# Side-chain changes in a minibinder against RfaH

The target is the transcriptional activator RfaH from Alphaproteobacteria, possibly a single domain of it.

Target sequence: MGDDGKPPLGWIVVNTHPHREPFAIENLARQNFETYCPHMRKTLRSRAGPREVLRPLFANYVFVRAPLDKSAWRPILSTYGVRQLVRFGEQTPSLDSRFIDALRAREVDGAVVKPASPYQVGEDISISGGPFDGLVAQIVQIESNDRLTILMDLLGQSIRGRIHAHQVRKITPS

Starting minibinder: MVKFSEEEQEFIDEIDSEFEDVLKRYKKSGNPENLLIVFLMFVELVRDEPEENPSLSDSIEDYVLSSFFKYFINVFAPR

This is the structural model for those sequences.
Amino acid sequence: MGDDGKPPLGWIVVNTHPHREPFAIENLARQNFETYCPHMRKTLRSRAGPREVLRPLFANYVFVRAPLDKSAWRPILSTYGVRQLVRFGEQTPSLDSRFIDALRAREVDGAVVKPASPYQVGEDISISGGPFDGLVAQIVQIESNDRLTILMDLLGQSIRGRIHAHQVRKITPS
Amino acid sequence: MVKFSEEEQEFIDEIDSEFEDVLKRYKKSGNPENLLIVFLMFVELVRDEPEENPSLSDSIEDYVLSSFFKYFINVFAPR
Repeated sequence: MGDDGKPPLGWIVVNTHPHREPFAIENLARQNFETYCPHMRKTLRSRAGPREVLRPLFANYVFVRAPLDKSAWRPILSTYGVRQLVRFGEQTPSLDSRFIDALRAREVDGAVVKPASPYQVGEDISISGGPFDGLVAQIVQIESNDRLTILMDLLGQSIRGRIHAHQVRKITPS
Repeated sequence: MVKFSEEEQEFIDEIDSEFEDVLKRYKKSGNPENLLIVFLMFVELVRDEPEENPSLSDSIEDYVLSSFFKYFINVFAPR
């Protein structure tokens, strides 16, 4: 940190006009702003069968690295394709750079991928939180969105439920 | 102001509840991986649920993304 008085660089969130992410990115890059627009793979279903395309992970949003000073953001707001900065109240604070780093670290062939499920069908897990906290259930299906279908026995009844993976934990041998 | 159906509002409430829980854990741990995992789950829910449930609209994606970024900005604001 020198004595030059420059505000630190940070990641801000820019809202683009619909379908104008590549246009906004190109124009921001010409102004020497570093940008990031993560993509994901999406399977489109059609009568010819499924096909995969790349889509922006956050439609109509681009991350831009810029000085954390409102007056330094005017060139960004004047850029073709840029609609506005994402704000909370009167503040336009930066995102934690570790979040951007984590997104980049998960890119494979130009797309952000989820971590593989740590669970397997047939595995027993413990429910975390809610009225069933601590109850043991068996995974009977792992859905593609990290939802689990579980089966548990309560008072002699088998009960099926859907639960998110973060609402369970592995049973630790003790 | 966009009005959401009962199904859309229930979906939003579920997402908001899950996000609050993860933010509490992130604030204690400082580990951005937990927040990223919730974002990736959120993106799949928003993108996959509307296609498989046509009663959910594109407006719900805009609302949820805007709300999540507002939470991110509030949590990560430099002091």

All structures and outcomes here are computed, and none rests on a measured affinity.

## D62Q

Computed binding is essentially unchanged by D62Q. The binder's D62, in helix 3, only grazes target N60, and the neutral glutamine finds no lasting partner, so the charge seems to matter little. The starting design remains the template, the best sequence so far and the basis of the next candidate.

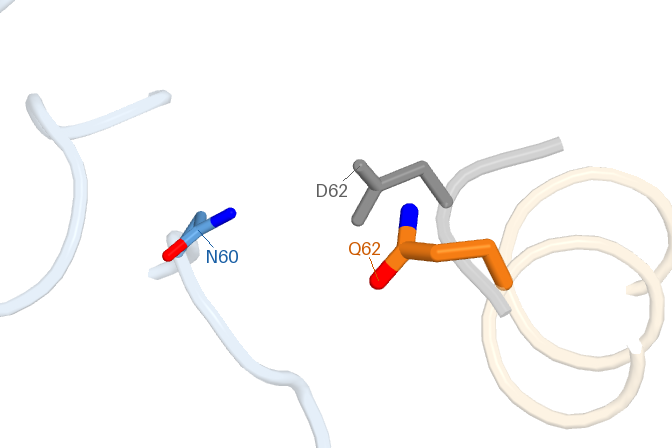
D62Q beside target N60, with the old side chain gray, the new one orange and the target's residues blue. Dashes in these pictures mark polar contacts in a single prediction; only those that persist from model to model count as bonds in the text.

## E18S, L40Q and F76N

Together, E18S, L40Q and F76N leave computed binding about level. In helix 1, serine gives up the hydrogen bond from E18 to target H164. In helix 2, L40 lies against target L57 and V112, whereas the polar glutamine rests on P115. Position 76 still touches target D96. Binder F39 moves onto L57, V112 and P115, perhaps compensating for the leucine. The template stands.

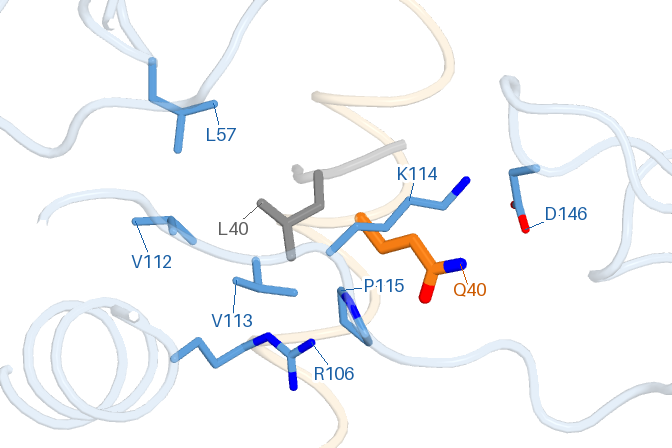
L40Q among target residues including L57, V112 and P115.

## E18Q

On its own, E18Q makes no appreciable difference to computed binding. The glutamine trades the hydrogen bond to target H164 for contact with H166, and binder E51 loses its salt bridge to target K42. Neither polar link appears essential, but the change is not kept.

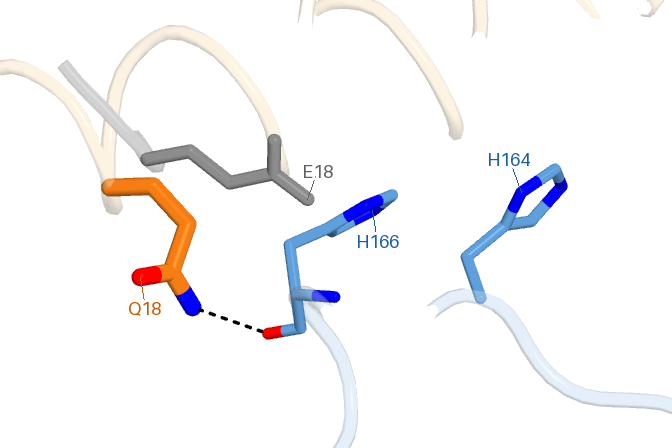
E18Q with target H164 and H166.

## V22Y, V38D and R79N

Computed binding goes up with V22Y, V38D and R79N. None of the original residues holds a steady target contact, and their replacements only brush the surface: Y22 at target S144 and D146, D38 at N145, and the terminal N79 at Q91. Elsewhere, binder M41 moves from target D146 to P115, and binder K70 settles against target F88. Polar groups may suit the polar loop around N145, but no single change can be credited. This candidate becomes the template.

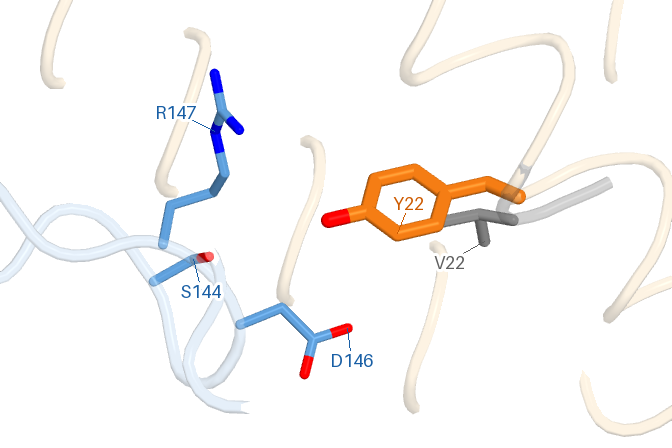
V22Y near target S144, D146 and R147.

## L65V, F68M and N74Y

The combination of L65V, F68M and N74Y sends computed binding down. In the template's helix 3, L65 rests on target F58 and Y61, F68 also meets F58, and N74 skims P93. The candidate cannot be placed reliably on the target, so its contacts are unknown. Shortening the leucine and removing a ring may weaken the cover over F58. The changes are discarded.

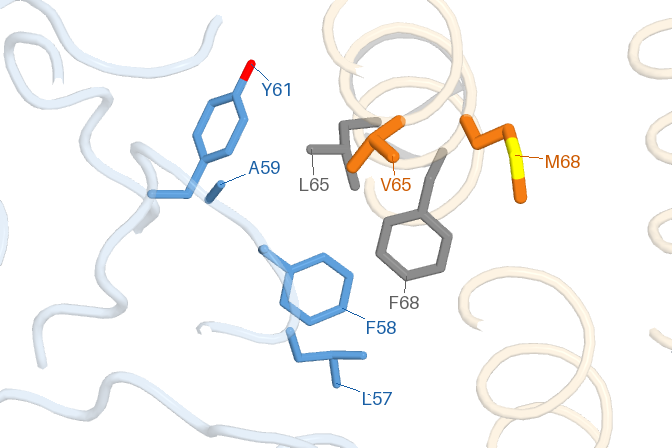
L65V and F68M beside target L57, F58, A59 and Y61.

## F11R, R25N and K70W

With F11R, R25N and K70W, computed binding goes down sharply. The binder's R25 had formed a salt bridge with target D146, and its K70 had leaned on target F88. F11 has no steady target contact, although it may support the binder's own fold. No dependable binding arrangement emerges, leaving the cause unresolved, and the template is retained.

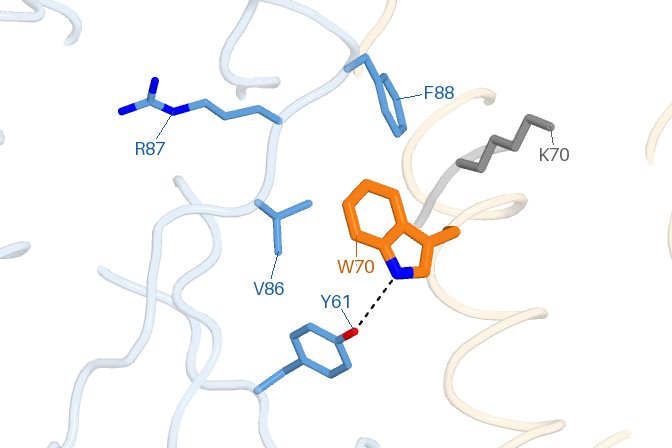
K70W near target Y61, V86, R87 and F88.

## I37D and R47I

Computed binding holds roughly steady under I37D and R47I, both in helix 2. Where I37 lay against target R106 and P115, the aspartate forms a salt bridge with R106. Isoleucine at 47 removes a positive charge close to target R55, but cannot supply the arginine's hydrogen bonds to the backbone of target P56 and L57. Gains and losses may cancel, and the pair is not adopted.

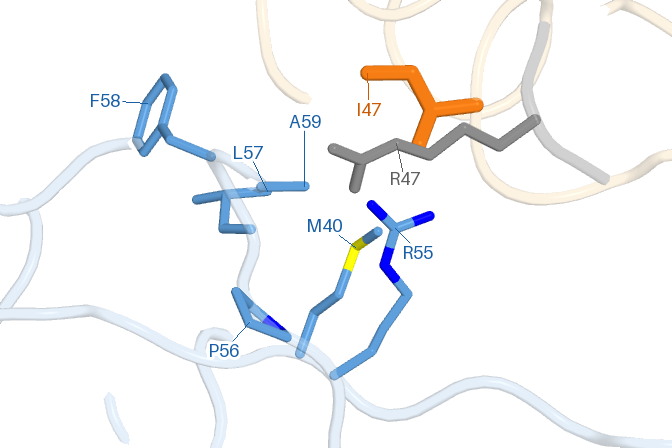
R47I with target residues including R55, P56 and L57.

## F68I

F68I alone brings computed binding down. The binder's phenylalanine packs against target F58, and with isoleucine the model finds no convincing placement. A flat aromatic ring probably fits here better than a smaller, branched side chain. The earlier candidate containing F68M is consistent with this reading. F68 stays.

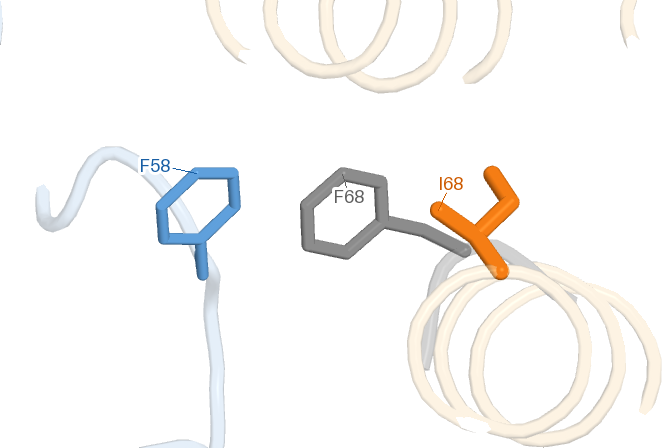
F68I next to target F58.

## E18L, L36F and F42I

Little happens to computed binding with E18L, L36F and F42I. Leucine at 18 forfeits a salt bridge to target R147 and the hydrogen bond to H164. The larger F36 keeps target L103 but exchanges F99 for R106 and V112, and the binder shifts on the target. Neither residue at 42 makes steady contact. The surface around L103 apparently accepts either hydrophobic side chain, and the template is unaltered.

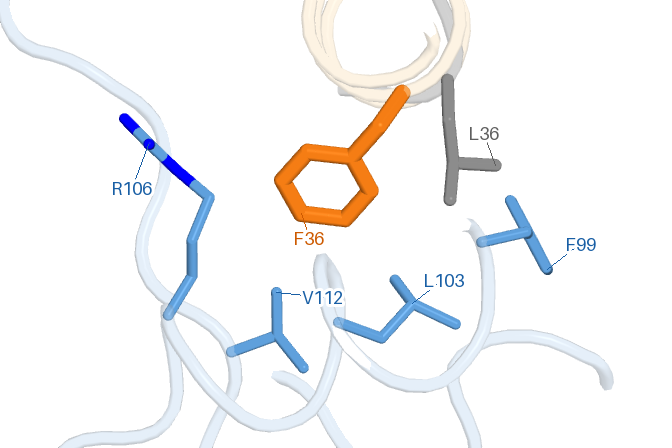
L36F against target F99, L103, R106 and V112.

## L40W, E44Y and F69M

Computed binding goes down when L40W, E44Y and F69M are combined. All replace well-engaged binder residues: L40 sits on target L57 and F58, E44 pairs with target K114, and F69 nestles among target V13, F58, Y61 and F63. The new arrangement is too uncertain to interpret. Crowding by tryptophan, the lost charge pair or the missing ring could each contribute. None is carried forward.

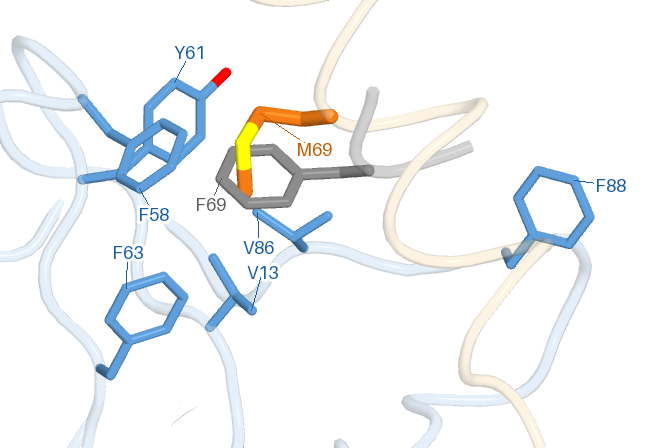
F69M amid target residues including V13, F58, Y61 and F63.

## F11E, K70L and V75A

A large drop in computed binding follows F11E, K70L and V75A. Of these binder positions, only K70 steadily touches the target, at F88, and the candidate has no trustworthy docked structure. Both candidates that put a charge at 11 fare badly, suggesting damage to the fold, but both also replace K70, so the explanations cannot be separated. The template is kept.

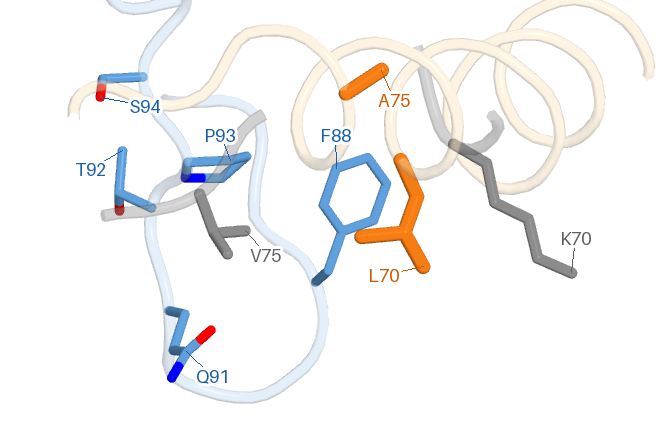
K70L and V75A near target F88 and the Q91 to S94 loop.

## D21K and F42I

D21K and F42I take computed binding up. Neither position, in helices 1 and 2 respectively, holds a steady target contact before or after. Binder L40 gains contact with target K114, while binder M41 leaves target P115 and binder D48 loses a salt bridge to target K42. These contacts do not explain the gain, and F42I has already appeared in a neutral combination. Both changes enter the template.

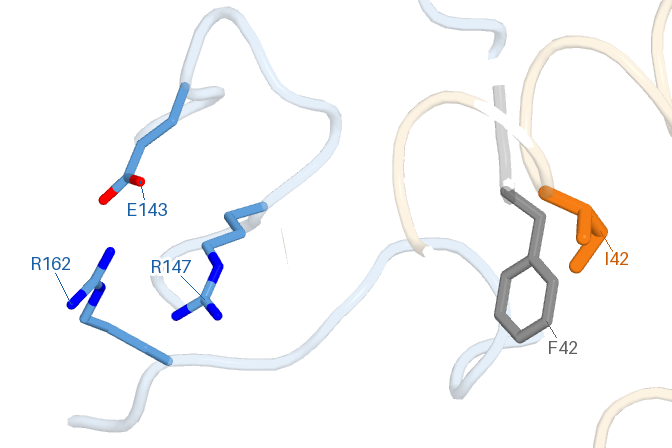
F42I with target E143, R147 and R162.

## I37R, E49D and A77M

For I37R, E49D and A77M, computed binding goes down steeply. Arginine keeps the isoleucine's contact with target P115, but brings positive charge to a position that can reach target R106. The shorter D49 loses the glutamate's hydrogen bond to target H164. Near the binder's end, M77 packs on target P93 and S94, where alanine only grazed S94. Repulsion or the lost hydrogen bond may outweigh this added packing, and the candidate is set aside.

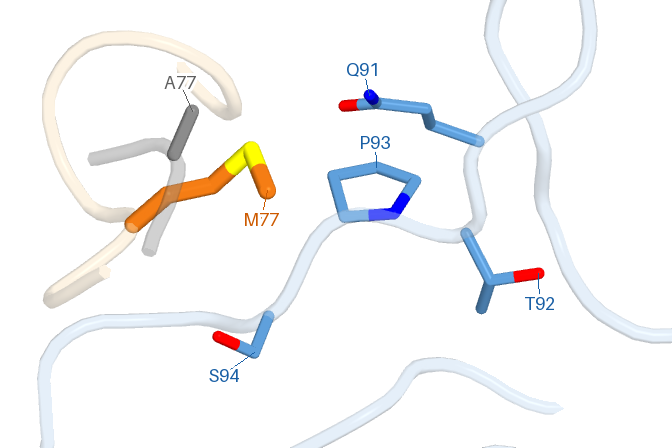
A77M alongside target Q91, T92, P93 and S94.

## R47G, F68L and P78R

R47G, F68L and P78R also lower computed binding greatly, and no reliable complex is predicted. Glycine removes the binder side chain that bonded to the backbone of target P56 and L57, and may loosen helix 2. Leucine replaces the ring lying on target F58 and F99, while P78 had no steady partner. Because an earlier candidate tolerated R47I, the lost hydrogen bonds alone are an unlikely explanation. The template persists.

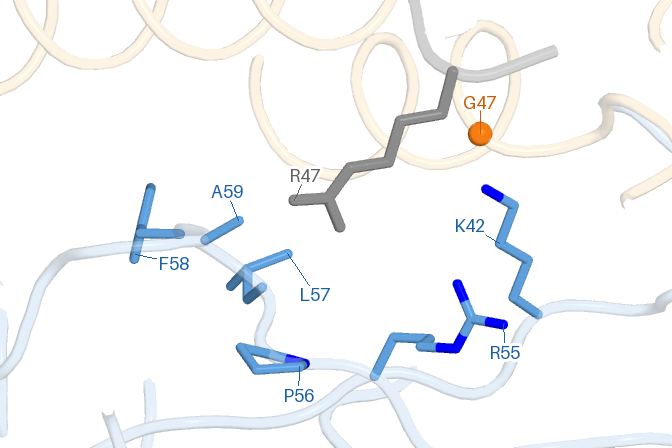
R47G near target residues including R55, P56 and L57.

## I37D

Made alone, I37D sends computed binding up. The aspartate preserves contact with target P115 and forms a salt bridge with R106, which binder E33 relinquishes. Binder Y26 and F39 also come to rest on target F99 as binder L36 leaves it. An acid at 37 probably complements R106 well. Its earlier benefit may have been masked by R47I, although that template also differed. I37D joins the template.

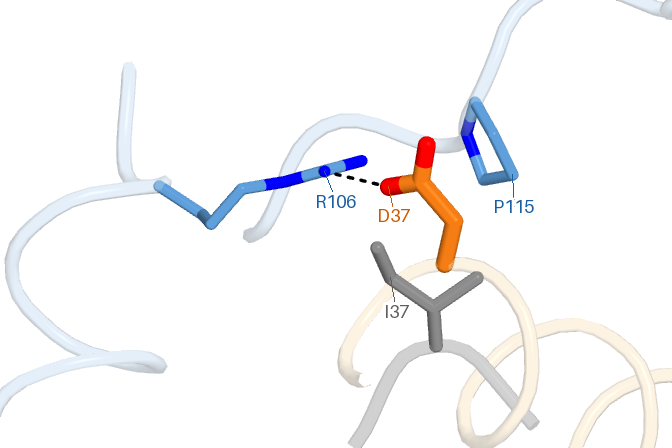
I37D with target R106 and P115.

## E33D, N53E and N74K

Computed binding goes down markedly with E33D, N53E and N74K. The binder's E33 had touched target A102, whereas D33 forms a salt bridge and a backbone hydrogen bond with R106. Position 53 remains without a steady partner, and position 74 stays on target F88. The binder shifts, and its Y26 loses hold of target D96 and F99, which may cost more than the new bonds provide. These changes are dropped.

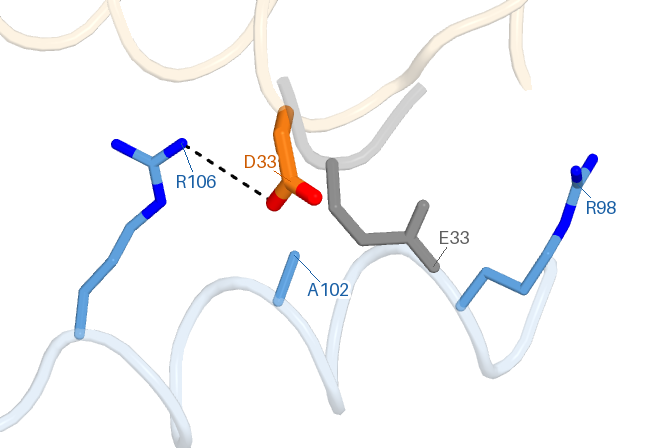
E33D near target R98, A102 and R106.

## The resulting design

The best design carries D21K, V22Y, I37D, V38D, F42I and R79N. Its computed binding is far above that of the starting design, and its interface is predicted with confidence.

Final sequence: MVKFSEEEQEFIDEIDSEFEKYLKRYKKSGNPENLLDDFLMIVELVRDEPEENPSLSDSIEDYVLSSFFKYFINVFAPN

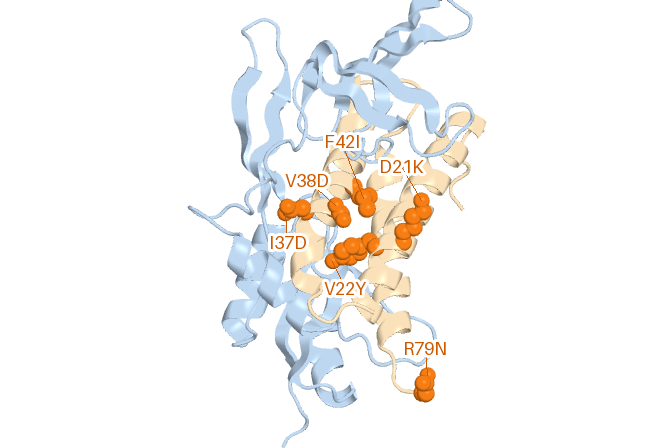
The whole final complex, with the target pale blue, the binder pale orange and the side chains that differ from the start as orange spheres.

## What the predictions favor against RfaH

The predictions favor a hydrophobic centre built on binder helices 2 and 3. F39, L65 and F69 cover target F58, with F69 also reaching V13, Y61 and F63. Binder Y26, L36 and F72 meet the target surface from L95 to L103, and binder L40 lies on target L57, V112 and P115. Phenylalanine is preferred at 68, although it is not among the final design's steady contacts and may partly support its neighbours.

Around this centre, the modelled interface pairs binder acids with target bases: D37 with R106, E44 with K114, E49 with R147 and E51 with K42. Only the benefit of D37 is shown by a single change. Binder positions 18 and 62 appear tolerant.

The clearest change to avoid is loss of the ring at 68. Evidence from combined changes also cautions against a positive charge at 37, glycine at 47, replacing F11 or K70, trimming L65 or F69, and dislodging Y26 from target D96 and F99.